Nanobody design against the addiction module toxin RelE

The target is the addiction module toxin RelE from an unclassified Candidatus Dependentiae, possibly a single domain of it.

Target sequence: MSERNSFQNYVITFKASARKELDNLEKFIAFKIDKKLQDLVAGLANVDLKKMQGYVSTYRMRCGDYRIIFEDHRTTITILVIKVGHRKDVYE

Starting nanobody, numbered sequentially along the chain: QVQLQESGGGLVQAGGSLRLSCAASGNVFRINSYGWYRQAPGKEREFVAAIGFLGITLYADSVKGRFTISRDNAKNTVYLQMNSLKPEDTAVYYCASVDPKYWGQGTQVTVSS

Folding the sequences together gives this model.
């Protein structure tokens, strides 16, 4: 079941490894993920979110065959992206 | 609402350089992705370059290695550095949001041989 987008006005940050993963993708794919993350913090409903079971405040966002795993750091209104990869390489 | 204003166009000889600027105002607070497009007389508007919120860039094949898109989020401004200009680059250049809801009025770039 998809989660409602409650991330309007969040600041996006990256774990160093996740930023490297994003930077190593094909440029077109990386650009689509960039736009989807922008849509997320704009509060738009066109994002596909799931809360990850067994984790506190961790979410998965889908962008085509790619997955973006991030933590909700609510006290600082911050998203920390911890993983970016193809669905085959990302635990759901 | 978002307003986009291009500047920096002009006349330049082949091989020369220009830097275009696109100033954004209104509800643009740190969020949007921006693109540059161009249209020569009698031709379809074509994509030139885009830059995302996180700094990921895309370029049309015809401008790769010659043009560089960048942004200054503190000034809400996007730039297109155009080097090694050719007569074929002559066009009106437009700044736009990537969803392309918002467009600037365009700035003329003319490259003489």
């Amino acid at each position: 079941m998809s989660e409602r987008n409650s991330f309007q006005n969040y600041v996006i940050t990256f774990k160093a490894s996740a930023r490297k993963e994003l930077d190593n993708l094909e440029k077109f794919i990386a650009f689509k993920i960039d736009k989807k993350l922008q849509d997320l913090v704009a509060g738009l409903a066109n994002v596909d979110l799931k809360k990850m079971q067994g984790y506190v405040s961790t979410y998965r966002m889908r962008c085509g065959d790619y997955r973006i795993i991030f933590e909700d750091h609510r006290t600082t209104i911050t998203i920390l992206v911890i993983k970016v990869g193809h669905r085959k390489d990302v635990y759901e | 609402q978002v307003q986009l204003q291009e500047s920096g166009g002009g006349l330049v000889q082949a091989g020369g350089s220009l830097r275009l600027s696109c100033a954004a105002s209104g509800n643009v607070f740190r969020i949007n992705s921006y693109g540059w497009y161009r249209q020569a007389p009698g031709k379809e508007r074509e994509f030139v370059a885009a830059i995302g919120f996180l700094g990921i860039t895309l370029y049309a094949d015809s401008v790769k290695g010659r043009f560089t898109i960048s942004r200054d989020n503190a000034k809400n401004t996007v730039y297109l550095q155009m080097n090694s200009l050719k007569p074929e680059d002559t066009a009106v250049y437009y700044c736009a949001s990537v969803d392309p809801k918002y467009w600037g009025q365009g700035t003329q770039v003319t490259v003489s041989s």

All structures and outcomes here are model predictions, and none has been checked by experiment.

The first step substitutes Asn32Gln in the binder's CDR1, and the variant is predicted to bind better than the starting design. Asn32 only grazes the target's Gln38, whereas Gln32 rests against it, probably because the extra methylene gives the amide more reach. Binder Ile56 also gains a backbone hydrogen bond to target Asp34. This design becomes the baseline.

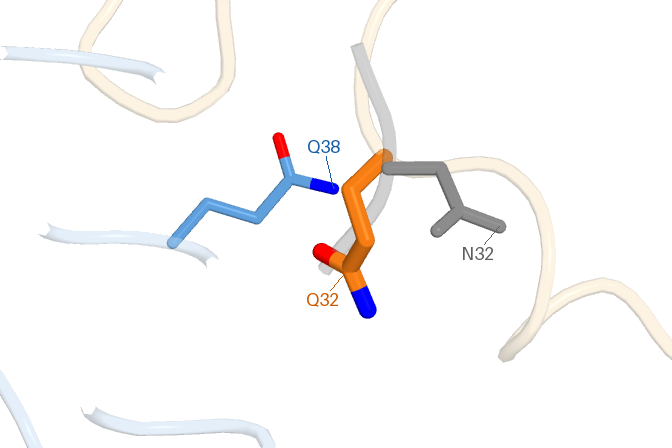
Asn32Gln beside target Gln38, with the old side chain in gray, the new one in orange and the target in blue. Each close-up shows one of several predicted models, with close polar atoms joined by dashes; the description keeps to bonds found in a majority of the models.

The next step combines Ser33Ile in CDR1 with Gly52Arg and Leu54Met in CDR2, and it underperforms badly in silico. In the baseline, Ser33 hydrogen-bonds to target Gln38, Gly52 lies near target Phe31 and Asp34, and Leu54 touches target Ile12, Phe14, Asp34 and Leu37. The variant cannot be placed reliably, so this step cannot separate the three effects. None is kept.

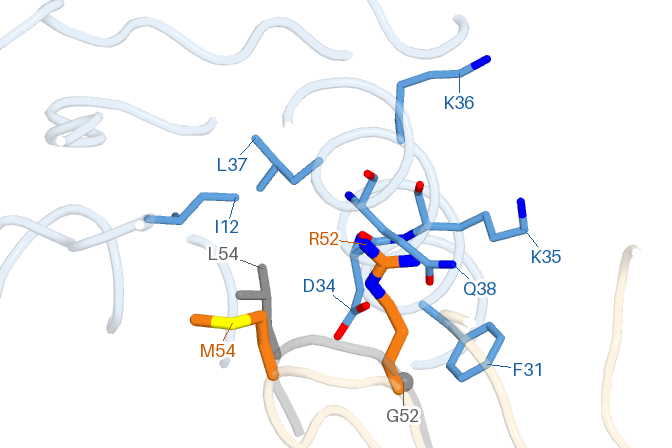
Gly52Arg and Leu54Met laid onto the baseline pose, near target Ile12, Phe31, Asp34 and Leu37.

Leu58Thr, in CDR2, is strongly disfavored by the calculation. Leucine covers the target's Lys27, Phe28 and Phe31, while the shorter, more polar threonine misses Phe28. Elsewhere, the hydrogen bonds from binder Ser33 to target Gln38 and from binder Ile56 to target Asp34 disappear. A larger nonpolar side chain seems to suit this aromatic patch, and Leu58 stays.

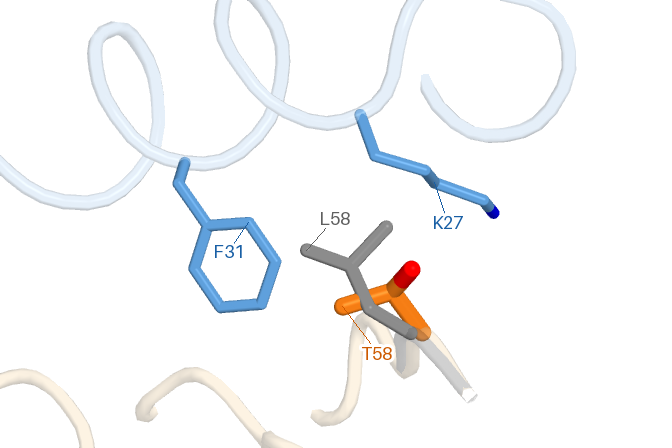
Leu58Thr by target Lys27 and Phe31, with the old binder laid onto the new pose.

With Gln32His, the nanobody is expected to be a weaker binder than the baseline. The stiffer imidazole hardly reaches target Gln38, apparently giving up what the flexible glutamine gained. Binder Asp99 forms a salt bridge with target Lys35, but binder Val98 leaves target Phe31. Gln32 is retained.

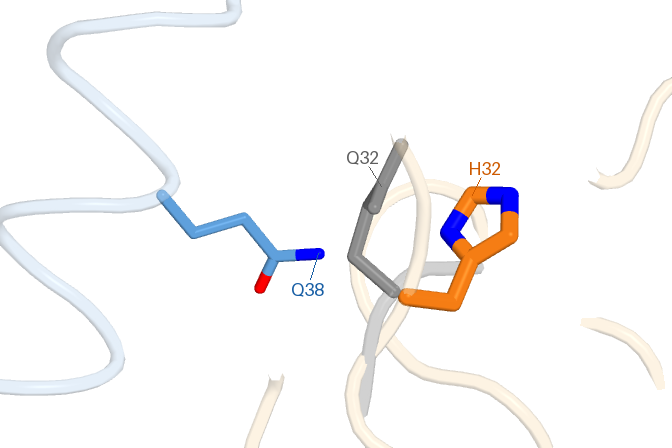
Gln32His next to target Gln38.

Leu54Trp is inferior by the score. Tryptophan keeps the leucine's contacts, including backbone hydrogen bonds to target Arg19 and Asp34, and also reaches target Gln38. However, binder Phe53 loses target Val41, and binder Ile56 loses its hydrogen bond to Asp34. The bulky indole may displace its neighbors in the loop, and it is dropped.

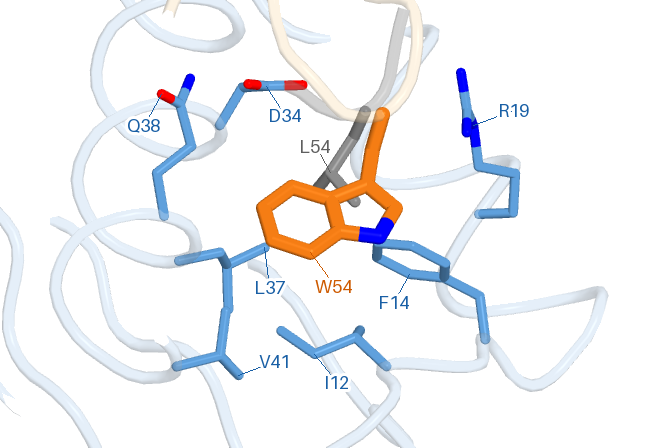
Leu54Trp among target Ile12, Phe14, Arg19, Asp34, Leu37 and Gln38.

Leu54Pro, Ile56Val and Thr57Ser together give a design predicted to bind far worse. No dependable complex emerges. In the baseline, Ile56 lies against target Leu22, Ala30, Phe31 and Asp34, and Thr57 just brushes target Lys27. Proline lacks an amide hydrogen and could disrupt the backbone bonding at position 54, but no substitution is isolated here. The baseline stands.

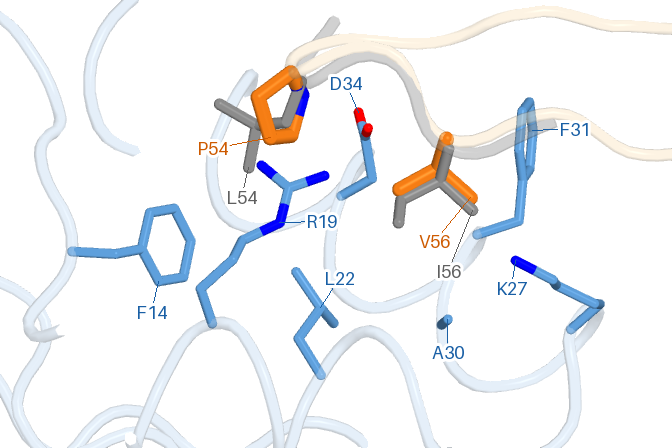
Leu54Pro and Ile56Val laid onto the baseline pose, near target Phe14, Arg19, Leu22, Phe31 and Asp34.

The calculation heavily disfavors Leu58Ser. Serine keeps target Phe31 but loses Lys27 and Phe28, and the same Ser33 and Ile56 hydrogen bonds vanish as with threonine. A new backbone bond from binder Thr57 to target Lys27 does not compensate. Both small hydroxyl side chains probably leave too much of this patch uncovered, so leucine remains.

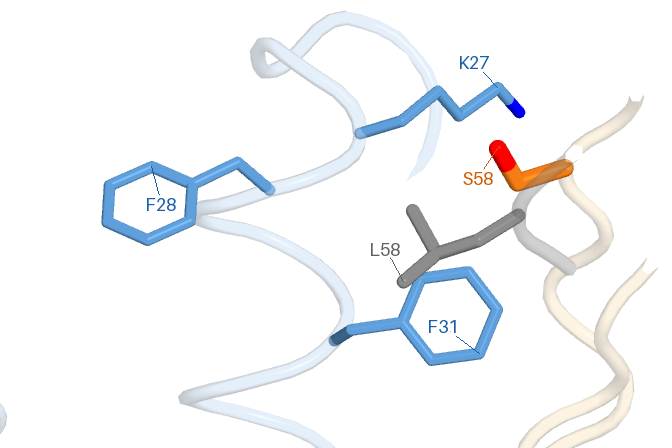
Leu58Ser facing target Lys27, Phe28 and Phe31.

Arg30Leu, Ser33Gln and Leu54Val, made together, outperform the baseline in silico. Gln33 trades serine's bond to target Gln38 for hydrogen bonds to the target's Asp34 and Phe31 backbone, and it leans on target Lys35. Val54 touches less than leucine but keeps target Ile12 and Phe14 and the backbone bonds to Arg19 and Asp34, while binder Phe53 gains target Leu37. Neither residue at position 30 makes a lasting contact here. The credit cannot be divided from this step alone, and all three enter the baseline.

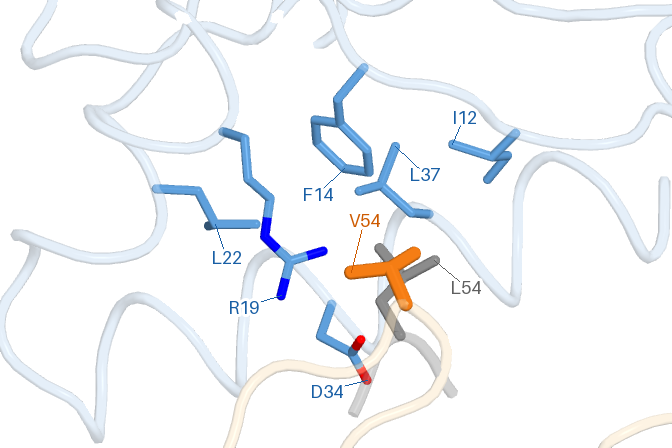
Leu54Val among target Ile12, Phe14, Arg19, Asp34 and Leu37.

Phe53Leu, in CDR2, is expected to make a weaker binder. The phenyl ring spans Leu37, Gln38 and Val41 on the target's helix, and of these leucine reaches only Gln38. The backbone hydrogen bond to target Asp34 survives, which points to lost nonpolar contact as the cost. Phe53 is kept.

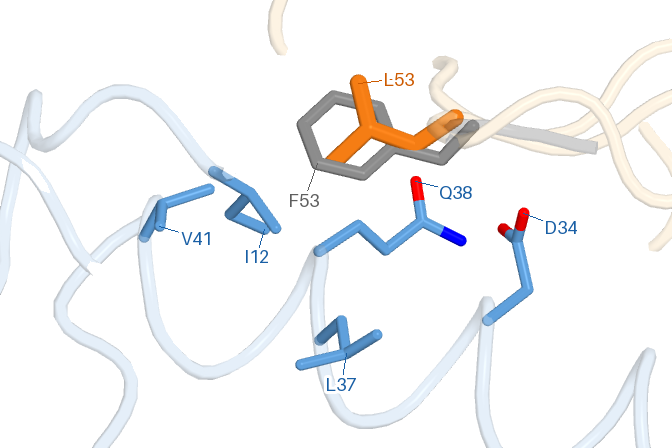
Phe53Leu beside target Asp34, Leu37, Gln38 and Val41.

Gly52Pro is far inferior by the score. Proline presses against target Phe31, which glycine only skims, but binder Ile56 comes away from target Leu22, Ala30 and Phe31. The loop likely needs the close approach or backbone freedom that glycine allows, and the baseline is unchanged.

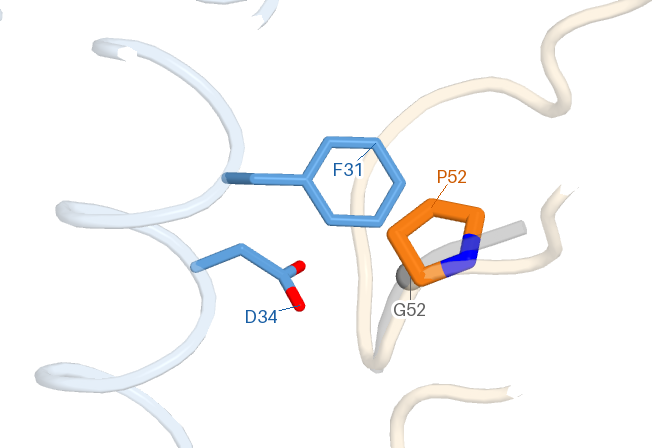
Gly52Pro near target Phe31 and Asp34.

The Phe53Val variant is predicted to bind much worse. Valine touches target Asp34 and Gln38 and keeps the backbone bond but, like leucine, misses Leu37 and Val41. The penalty grows as the side chain shrinks, suggesting that this position needs size as well as hydrophobicity. Phenylalanine again stays.

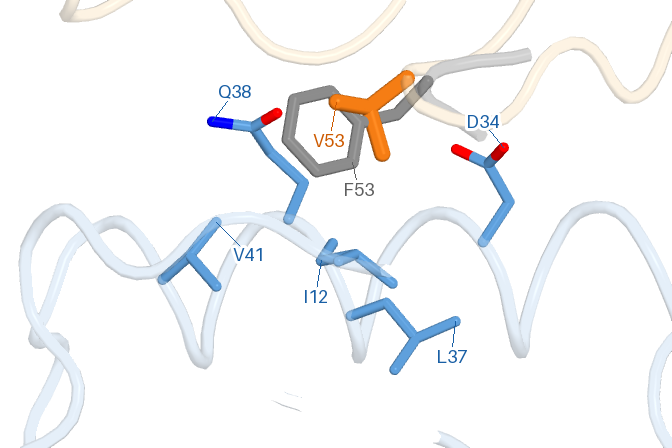
Phe53Val beside target Asp34, Leu37, Gln38 and Val41.

Val28Ile, in CDR1, is favored by the calculation. Neither side chain makes a persistent contact with the target, though the neighboring binder Phe29 now meets target Ala42. The loop may settle differently, but the contacts do not fully explain the gain. Ile28 is carried into the baseline.

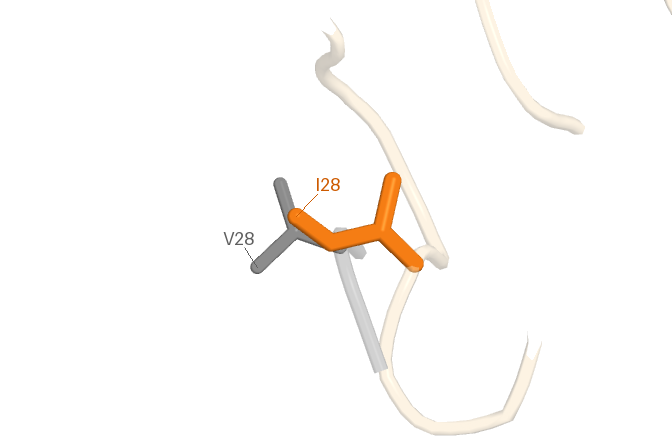
Val28Ile, with no target residue close enough to draw.

Phe29His performs about the same as the baseline in silico. Phenylalanine rests on target Ala42, while histidine only brushes Ala42 and Gln38. That contact therefore seems to contribute little by itself. With nothing gained, Phe29 remains.

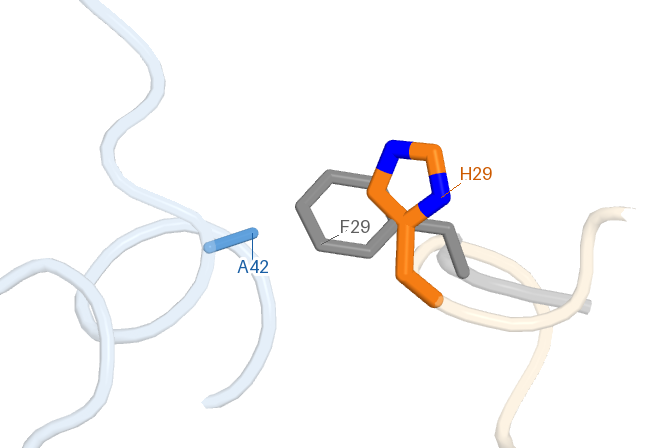
Phe29His near target Ala42.

With Ile56Asn, a much weaker binder is expected. Isoleucine fills a nonpolar patch formed by target Leu22, Ala30 and Phe31 and also touches Asp34, whereas asparagine retains only Asp34. Binder Gly55 loses its backbone bond to target Arg19, and binder Phe29 and Leu30 lose target Ala42 and Leu44. A polar amide appears poorly suited to this patch, and it is not adopted.

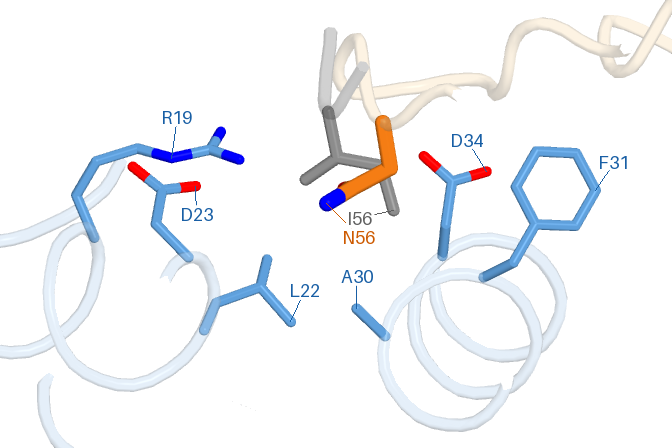
Ile56Asn among target Arg19, Leu22, Ala30, Phe31 and Asp34.

Gln32Asp underperforms in silico. Aspartate still touches target Gln38 and forms a salt bridge with target Lys35, but it sits near the like-charged target Asp39 and lacks the backbone bond that Gln32 now makes to Gln38. Binder Phe29 and Leu30 also lose their contacts. Repulsion and shorter reach plausibly outweigh the salt bridge, so Gln32 stays.

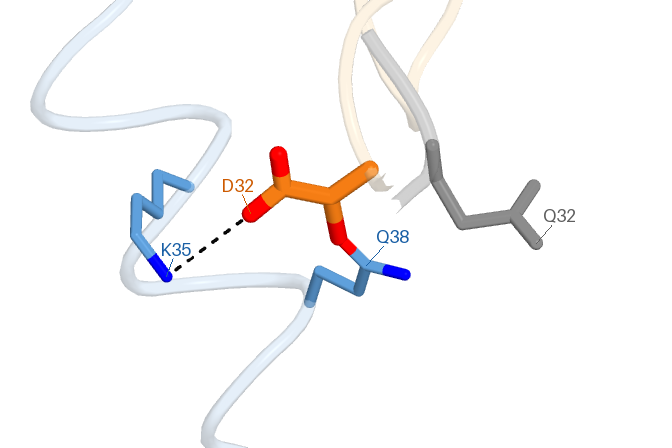
Gln32Asp beside target Lys35 and Gln38.

Gln33Ser, a return to the starting residue, is predicted to bind far worse. Serine is apparently too short to make glutamine's hydrogen bonds to the target's Asp34 and Phe31 backbone, and binder Ala50 also loses Phe31. This reversal shows that Gln33 matters in the current baseline, where it remains. It does not settle what Leu30 or Val54 contributes.

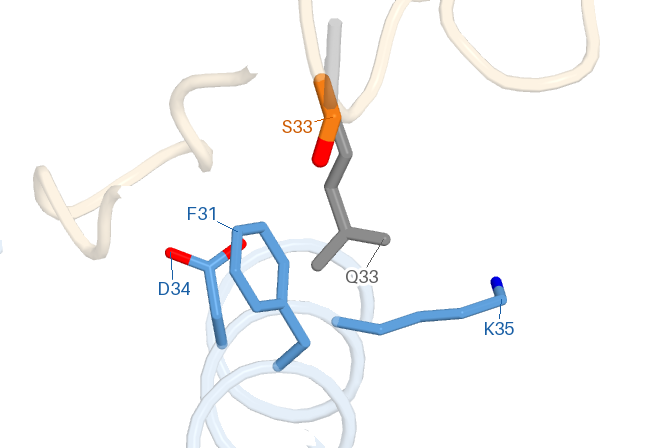
Gln33Ser facing target Phe31, Asp34 and Lys35.

Gly52Arg on its own is strongly disfavored by the calculation. The model finds no trustworthy binding arrangement, probably because arginine cannot fit where glycine approaches target Phe31 and Asp34. This agrees with the proline result, and arginine alone could account for the earlier loss alongside Ser33Ile and Leu54Met. Gly52 is retained.

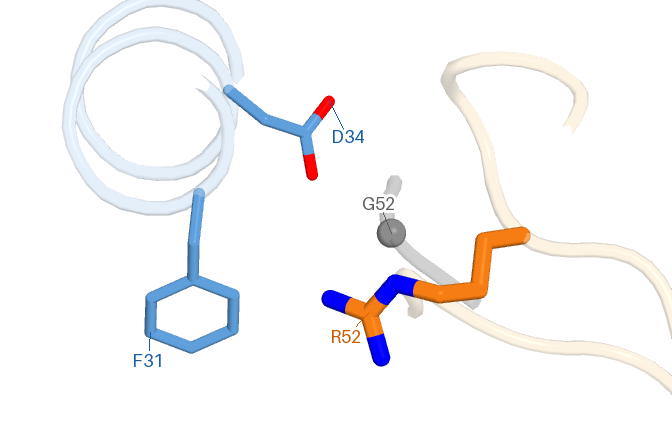
Gly52Arg near target Phe31 and Asp34.

The combination of Phe29Met, Val54Glu and Ile56Asn is far inferior by the score. Its placement is too uncertain to read contacts from. Ile56Asn is already costly alone, and glutamate would put a charge where Val54 meets target Ile12, Phe14 and Leu37, although its own effect and that of Phe29Met are unresolved. None is kept.

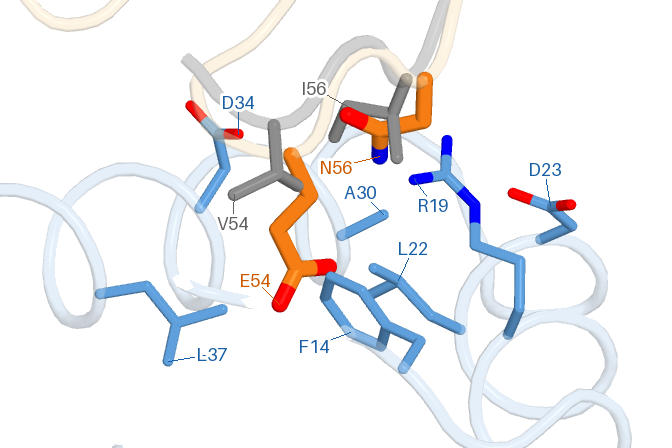
Val54Glu and Ile56Asn laid onto the baseline pose, near target Phe14, Arg19, Leu22, Ala30, Asp34 and Leu37.

The best design overall carries Val28Ile, Arg30Leu, Asn32Gln, Ser33Gln and Leu54Val. It is predicted to bind far better than the starting nanobody, and its interface is modeled with confidence.

Final sequence: QVQLQESGGGLVQAGGSLRLSCAASGNIFLIQQYGWYRQAPGKEREFVAAIGFVGITLYADSVKGRFTISRDNAKNTVYLQMNSLKPEDTAVYYCASVDPKYWGQGTQVTVSS

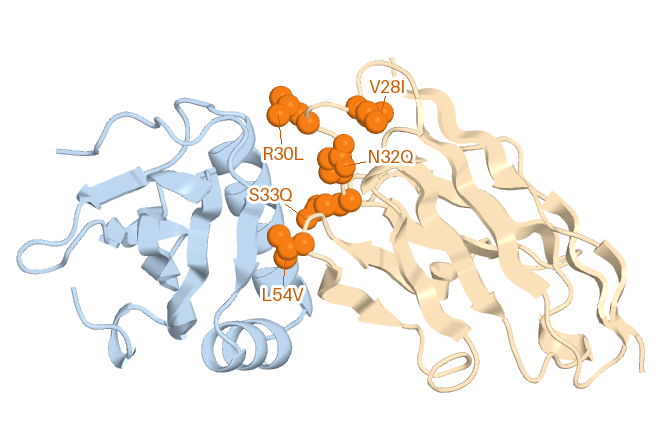
The final complex, with the target in pale blue, the binder in pale orange and the side chains that differ from the start as orange spheres.

The predictions favor a binder that covers the target's helical face from Lys27 to Ala42 and the adjoining strand residues Ile12 and Phe14. CDR2 supplies most of the nonpolar contact. It does best with a large aromatic at 53 over target Leu37 and Val41, a modest aliphatic residue at 54 against Ile12 and Phe14, isoleucine at 56 against Leu22, Ala30 and Phe31, and leucine at 58 against Lys27 and Phe31. Its backbone hydrogen-bonds to target Arg19, Lys27 and Asp34, and glycine at 52 appears to let it sit close.

In CDR1, the predictions favor long, neutral amides, with Gln32 against target Gln38 and Gln33 bonding to target Asp34 and the Phe31 backbone. Ile28 helps for less clear reasons, and position 29 tolerates histidine. The changes to avoid are proline or arginine at 52, smaller side chains at 33 or 53, tryptophan at 54, small polar residues at 56 or 58, and histidine or aspartate at 32. In neither of those last two cases does a new salt bridge to target Lys35 make up for what is lost.